The target is the bacterial ATP-dependent Clp protease adapter protein ClpS.

Target sequence: MSQNDQQGDVATQKKSKTKAQKPRLFKVIFHNDDYTTMEFVVRALEVIFNKSPAEATQIMLRIHKRGQGVAGVYSREVAETKVHQTKEWARQEGHPLMVTMEPE

Starting nanobody, numbered sequentially along its chain: QVQLVESGGGLVQPGGSLRLSCAASGFTISDYLMGWYRQAPGKQRELVARFIIGRGAQYADSVKGRFTISGDNAKNTVYLQMNSLKPEDTAVYYCNAQPHLGGPIVTGLVYWGQGTQVTVSS

Predicted structure:
Amino acid sequence: MSQNDQQGDVATQKKSKTKAQKPRLFKVIFHNDDYTTMEFVVRALEVIFNKSPAEATQIMLRIHKRGQGVAGVYSREVAETKVHQTKEWARQEGHPLMVTMEPE
Amino acid sequence: QVQLVESGGGLVQPGGSLRLSCAASGFTISDYLMGWYRQAPGKQRELVARFIIGRGAQYADSVKGRFTISGDNAKNTVYLQMNSLKPEDTAVYYCNAQPHLGGPIVTGLVYWGQGTQVTVSS
């Protein structure tokens, strides 16, 4: 459906291209590395991402086995805050943990 | 049974040297992030040095250039060479083994030795 058009629509131009949509959500992703301790990853998931001990362990194992894992899904500002908090805490404790975010 | 046994602590004058040893049994040191931590009276335990044997090491800023962590796979033993010791280095030194995210161990258990006292006094 194009056109340029996209709409639903227009003549209605105001059919504005703006549809009622939910705010875009972002995945926060932890990436595997050879130096970050498993203990830190579990602790960060519990404290910053509010995971239960069982959930945090499962996410940690997923990162270990699959190379990455989703720590949670949030609005843009919340995801950015959690990425920053996690990186800051990791560096404070000497972990090179890579944390990224991307659209769901 | 996993065991970490530290040795080599003692009393030494400022500017002196000591070499600590951590003999590990029940696991292979190359599978773990191995490290030395210390705790002075009234202070929290702090990282001194840690590494994966054969790879780069991390050091606390206060010991960089003076302390060196190393390991001997054949003896399953980790060392801390401490040079140019200062009174501020006085503490109980603990050996530690932790699973790391990229390693082969998935149990999540962390092991500590019982510690060895290092006292630096004039």

Every structure and binding outcome here comes from prediction, and none from measurement.

Problem: True or false: with R55H, the nanobody is predicted to bind less well than its parent, the best design so far.

Solution: True, it is predicted to bind less well. In CDR2, R55 lies against target D34 and Y35 and forms a salt bridge with D34. Histidine is shorter and mostly uncharged, and with it the complex has no reliable pose. This trial cannot separate the roles of reach, shape and charge. The starting design remains the parent.

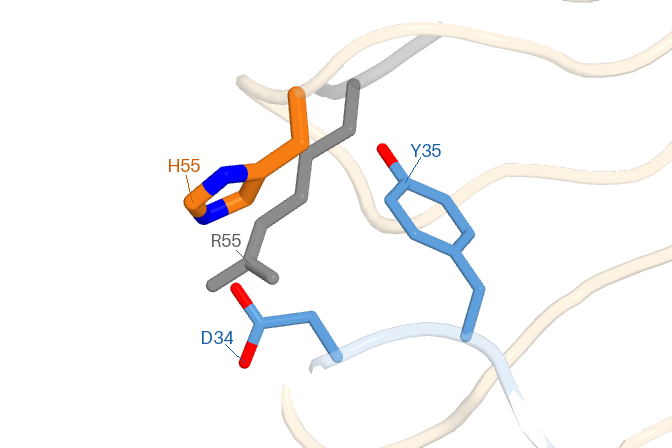
R55H beside target D34 and Y35, with the old side chain gray, the new one orange and target residues blue. Dashes in these pictures mark polar contacts in a single prediction; some don't hold up in repeat predictions, and the text doesn't count them.

Problem: Would you expect H100S and L101W together to loosen the binder's hold?

Solution: Yes, the modelled hold loosens. In the parent's CDR3, H100 hydrogen-bonds to the target's D34 backbone and rests against D34 and Y35, while L101 nestles among target N32, T36, V41 and I63. The variant cannot be placed with confidence. Tryptophan may be too bulky or serine too small, but neither replacement can be blamed individually. Both are dropped.

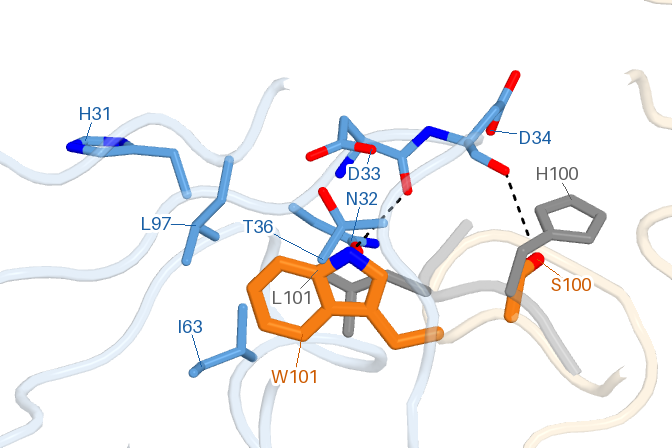
H100S and L101W with target H31, N32, D33, D34, T36, I63 and L97.

Problem: Does G103N leave the predicted affinity intact?

Solution: No, predicted affinity drops. G103 in CDR3 only grazes target H64, yet asparagine here leaves the binding mode uncertain. Glycine allows backbone angles that most residues resist, so its value may lie in shaping the loop. It stays.

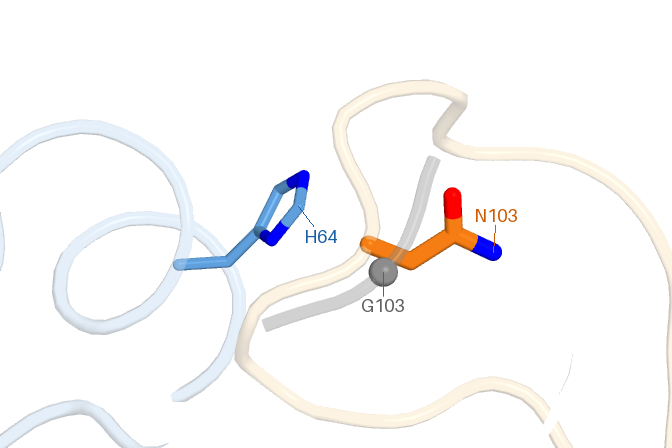
G103N near target H64.

Problem: Is computed binding diminished in the G102K variant?

Solution: Yes, it is computed to be diminished. The backbone of binder G102 hydrogen-bonds to target N32 and the D33 backbone, whereas the lysine variant finds no dependable pose. Lysine might seem suited to the nearby aspartates, but such a close backbone approach probably leaves little room for a side chain. The parent is unchanged.

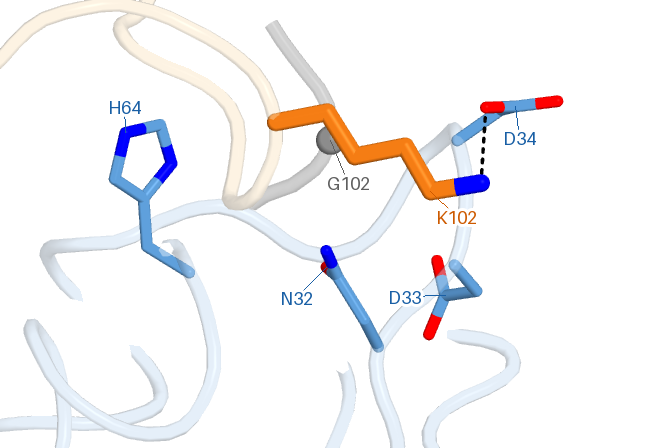
G102K with target N32, D33, D34 and H64.

Problem: True or false: with G103K, predicted binding falls short of the parent's.

Solution: True, predicted binding is weaker. Glycine's light touch on target H64 again gives way to an uncertain complex. Both a short neutral side chain and a long charged one fare poorly, which suggests a constraint of space or backbone shape. G103 is retained.

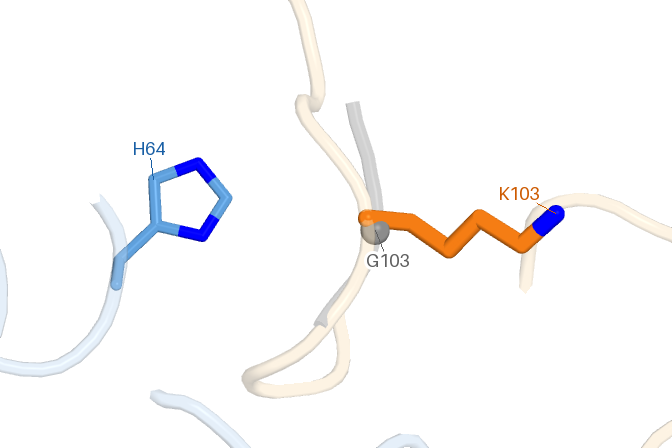
G103K near target H64.

Problem: Would you expect G108L to loosen the hold on ClpS?

Solution: No, it tightens the predicted hold. G108 in CDR3 has no lasting target contact, while leucine brushes target M38, T57 and M60. Elsewhere, binder L101 gains packing against target M60, and binder I105 takes over from V106 against target H64. Leucine plausibly suits the nonpolar methionines and helps settle the loop. G108L joins the parent.

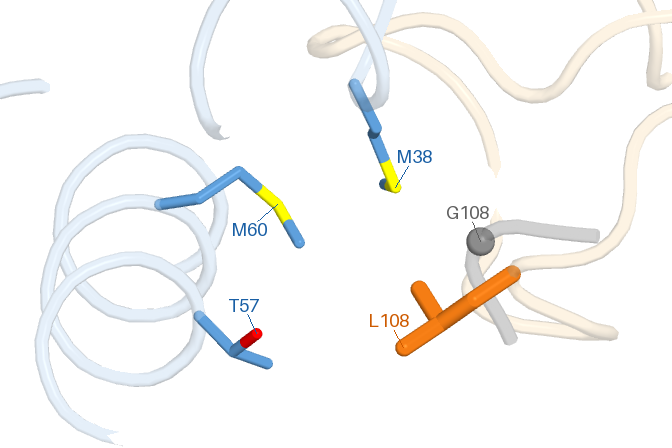
G108L with target M38, T57 and M60.

Problem: Does P104G preserve the modelled affinity?

Solution: No, modelled affinity falls. Neither residue at this CDR3 position steadily touches the target. Binder V106 replaces I105 against target H64, and binder L108 settles onto target M38, but these shifts do not clearly explain the loss. Proline may supply useful stiffness, and it stays.

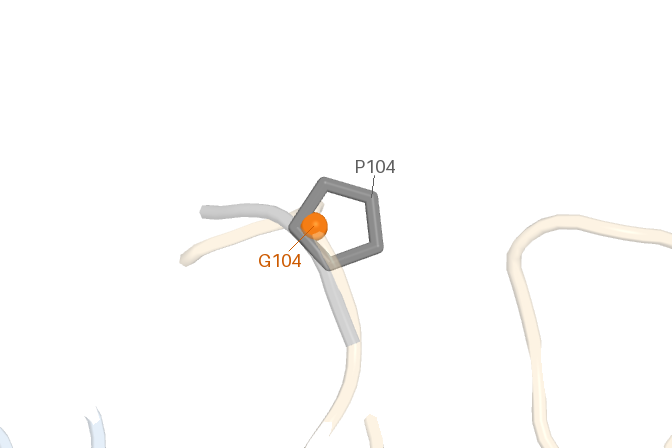
P104G, with no target residue close enough to be drawn.

Problem: Is predicted binding diminished in the P99A variant?

Solution: No, it is predicted to be enhanced. Alanine keeps this CDR3 position's backbone hydrogen bond and packing with target M38. Binder L109 now meets target M38 and E39, although binder Q58 loses its bond to target G94 and binder L101 its contact with target M60. Removing the proline ring may let the loop seat more comfortably. P99A is carried forward.

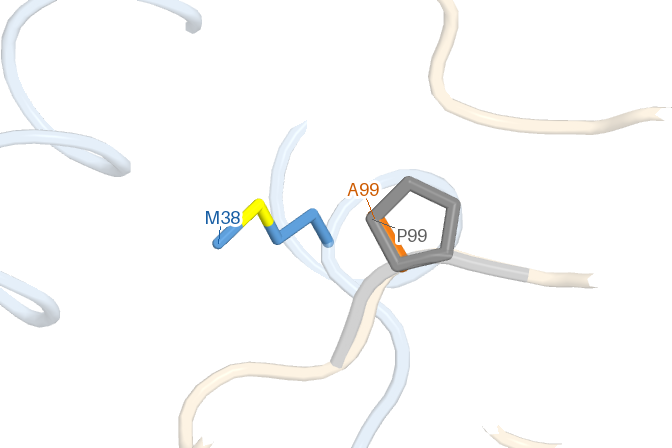
P99A beside target M38.

Problem: True or false: with L101S, the binder is expected to bind less well than the parent.

Solution: True, and the predicted loss is large. Serine keeps the backbone bonds to target T36 and H64, adds hydrogen bonds to N32 and T36, and touches D33. However, leucine's packing against target N32, T36, V41 and I63 disappears. Extra polar contacts apparently cannot make up for emptying a largely hydrophobic pocket. The parent keeps leucine.

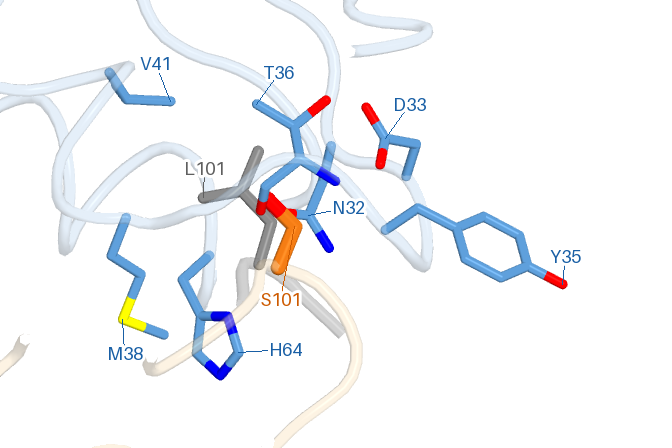
L101S among target N32, D33, Y35, T36, M38, V41 and H64.

Problem: Would you expect R55P to loosen the binder's grip?

Solution: Yes, the computed grip loosens. Proline gives up arginine's salt bridge and packing at target D34 and Y35, with no steady contact in return. Binder I53 replaces I52 against Y35, and binder R50 loses its bond to the target's G94 backbone. Proline may therefore distort CDR2 as well, and it is not kept.

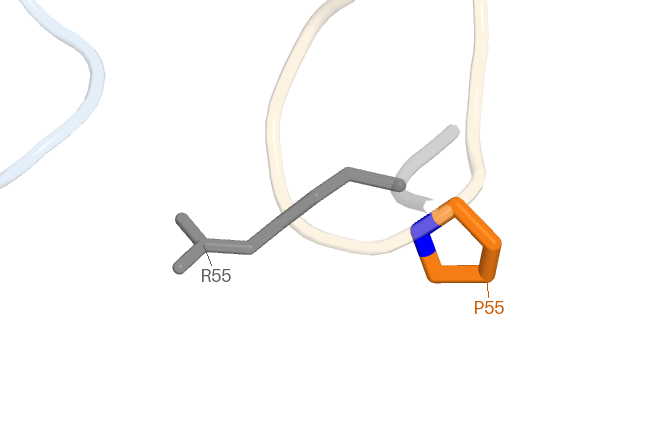
R55P, with the old binder laid onto the new pose and no target residue near enough to draw.

Problem: Does R55I leave the expected affinity intact?

Solution: Yes, predicted affinity is about the same. Isoleucine loses the salt bridge and packing with target D34 but still leans on Y35. The charge thus seems dispensable when a nonpolar side chain can cover the tyrosine ring. With no clear gain, the parent retains R55.

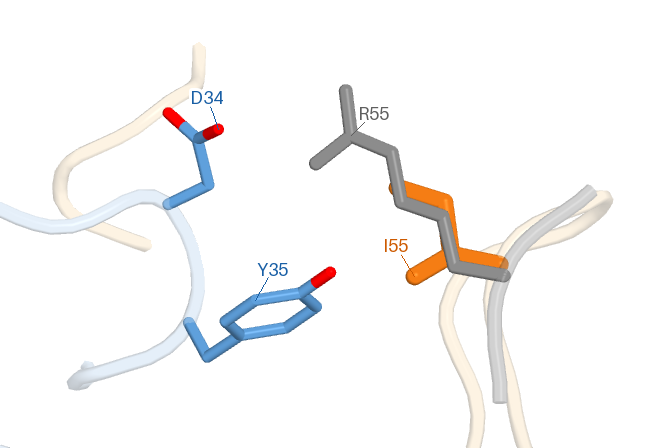
R55I beside target D34 and Y35.

Problem: Is modelled binding diminished in the A99L variant?

Solution: Yes, modelled binding is greatly diminished. Alanine sits against target M38 with their backbones hydrogen-bonded, while leucine yields no trustworthy pose. A bulky branched side chain probably cannot fit where the chains approach so closely. The replacement is discarded.

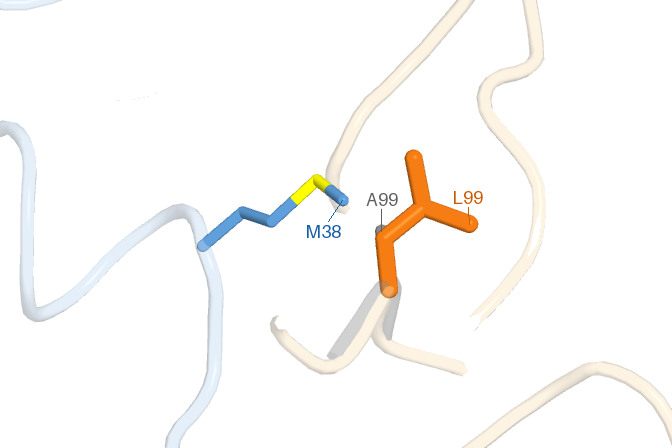
A99L beside target M38.

Problem: True or false: with L109Y, the binder no longer matches the parent's predicted binding.

Solution: True, it is predicted to bind less well. L109 in CDR3 contacts target M38 and E39, whereas tyrosine contacts E39 and M60. Binder Q58 and L101 also regain their contacts with target G94 and M60, respectively. The larger ring may fit less well around M38, though the contacts alone do not explain the decline. L109 stays.

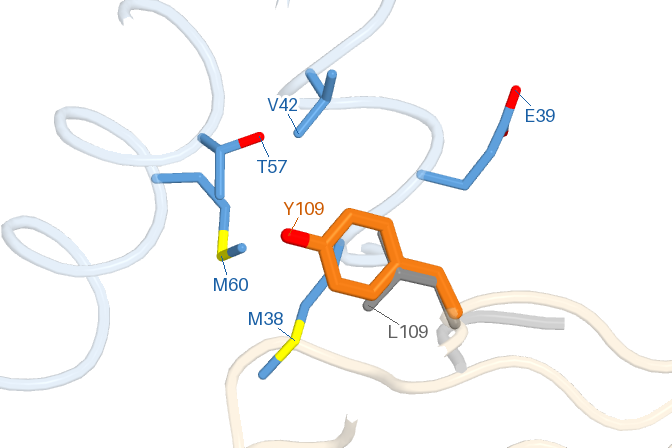
L109Y with target M38, E39, V42, T57 and M60.

Problem: Would you expect G103P to loosen the hold on the target?

Solution: Yes, the predicted hold loosens sharply. In this parent, the G103 backbone hydrogen-bonds to target H64. Proline loses that bond and only skims target N32 and D34. Binder L109 and V110 also leave target E39, though binder I52 and Q58 gain contacts. Proline's restricted backbone likely forces a different turn, and the parent stands.

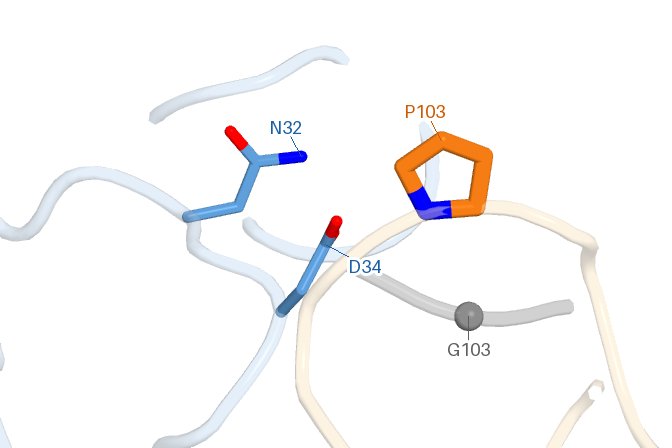
G103P near target N32 and D34, with the old binder laid onto the new pose.

Problem: Does P104R leave the computed affinity intact?

Solution: No, computed affinity drops. Arginine, like proline, makes only glancing contact with target M38, and binder Q58 regains its bond to target G94, so the contacts offer no explanation. As with glycine here, losing proline's rigidity may be the cost. P104 remains.

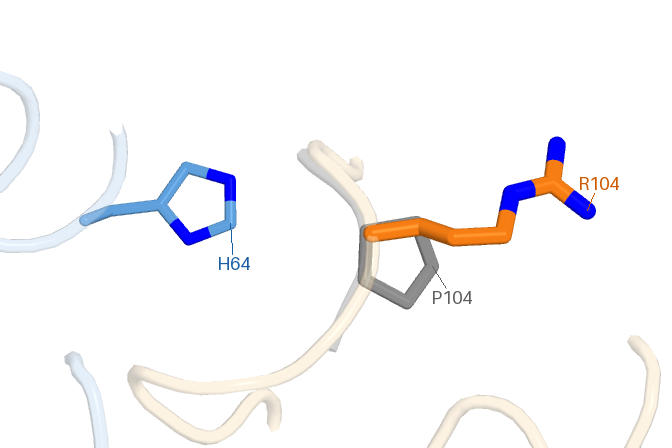
P104R near target H64.

Problem: Is predicted binding diminished in the G103L variant?

Solution: Yes, it is predicted to be much diminished. The backbone bond to target H64 survives, and binder R50, G56 and Q58 gain hydrogen bonds. However, binder R55, I105 and L109 lose their packing against target Y35, H64 and E39, respectively. A side chain here seems to disturb how the whole binder sits, so glycine stays.

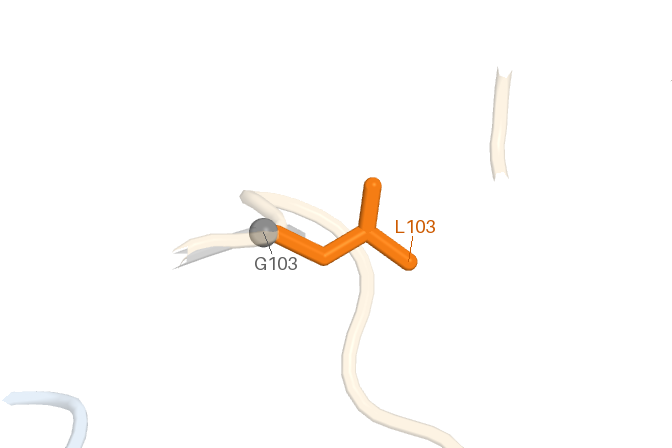
G103L, with no target residue within drawing range.

Problem: True or false: with A99S, modelled binding is weaker than the parent's.

Solution: False, modelled binding is stronger. Serine preserves the backbone bond and packing with target M38. Binder G56, Q58 and G102 gain hydrogen bonds to target Y35, G94 and N32, respectively, while binder G103 and I105 lose contacts with target H64, and L109 with target M38. Serine appears small enough for this tight site, and its benefit may be indirect. A99S enters the parent.

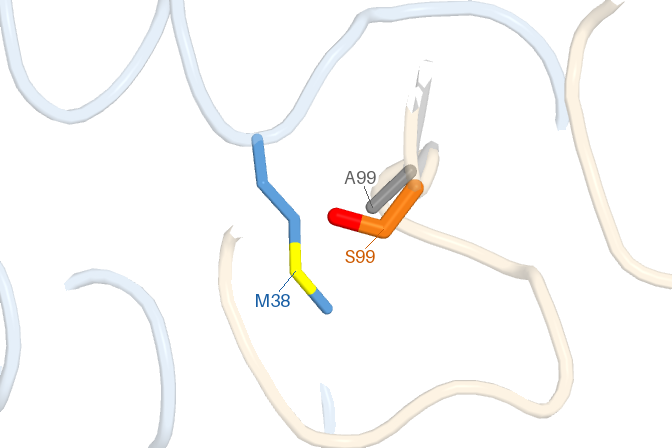
A99S beside target M38.

Problem: Would you expect R55M to loosen the binder's hold?

Solution: No, the predicted hold is essentially unchanged. In this parent, arginine touches target D34 and forms a salt bridge with it. Methionine lacks the bridge but lies against both D34 and Y35. As with isoleucine, nonpolar packing seems to compensate for the charge. R55 is kept.

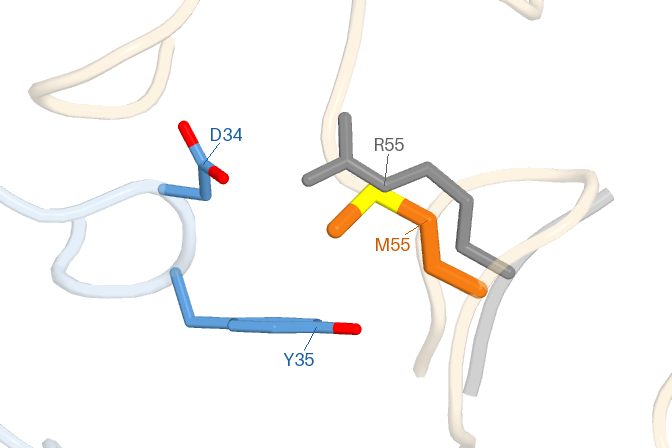
R55M beside target D34 and Y35.

Problem: Do I52L and L101M together leave the predicted affinity intact?

Solution: No, predicted affinity actually increases. In CDR2, L52 covers target D34 and Y35 as isoleucine does. M101 keeps leucine's packing against target T36, V41 and I63, extends it to M38, M60 and H64, and exchanges packing on N32 for a backbone hydrogen bond. Binder G103 regains its bond to target H64, while binder G102 loses its bond to target N32. Flexible methionine plausibly fills the pocket more fully, but this trial isolates neither replacement. Both are kept.

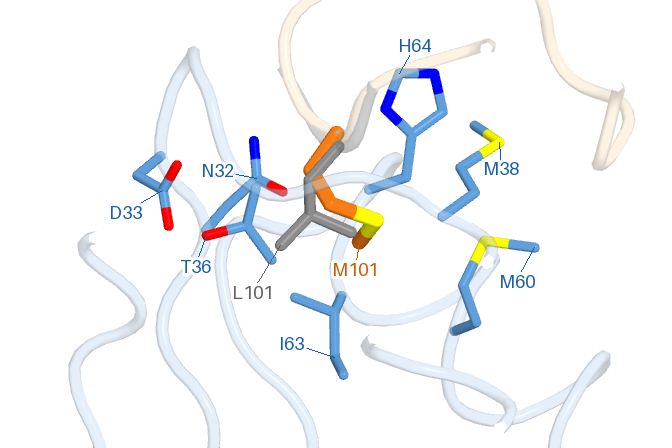
L101M among target N32, D33, T36, M38, M60, I63 and H64.

The best design overall carries I52L, P99S, L101M and G108L. Its interface is confidently modelled, and it is predicted to bind far better than the start.

Final sequence: QVQLVESGGGLVQPGGSLRLSCAASGFTISDYLMGWYRQAPGKQRELVARFLIGRGAQYADSVKGRFTISGDNAKNTVYLQMNSLKPEDTAVYYCNAQSHMGGPIVTLLVYWGQGTQVTVSS

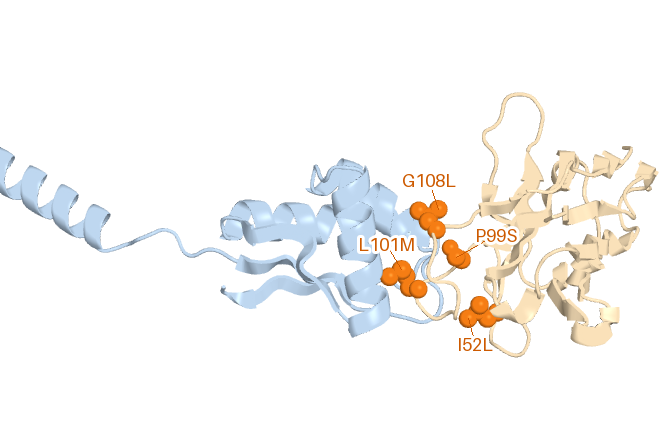
The whole final complex, with the target pale blue, the binder pale orange and side chains that differ from the start as orange spheres.

Against ClpS, the predictions favor a binder whose CDR3 places a hydrophobic side chain at position 101 in the pocket lined by target T36, M38, V41, M60, I63 and H64. Leucine serves, and methionine paired with L52 does better. Backbone hydrogen bonds from binder positions 99 to 103 surround this anchor, with a small residue preferred at 99, serine best of those tried, and glycine at 102 and 103. Proline is favored at 104 and leucine at 108 and 109, with L108 finally resting against target M38, E39 and V42.

In CDR2, the favored designs cover target D34 and Y35 with an aliphatic residue at 52 and arginine, isoleucine or methionine at 55, while binder R50 and Q58 hydrogen-bond to the target backbone around G94.

The predictions most strongly disfavor serine at binder position 101, leucine at 99, and proline or leucine at 103. They also count against histidine or proline at 55, lysine at 102, asparagine or lysine at 103, glycine or arginine at 104, tyrosine at 109, and H100S combined with L101W. Added hydrogen bonds appear to be worth little if they cost the pocket its packing or the loop its shape.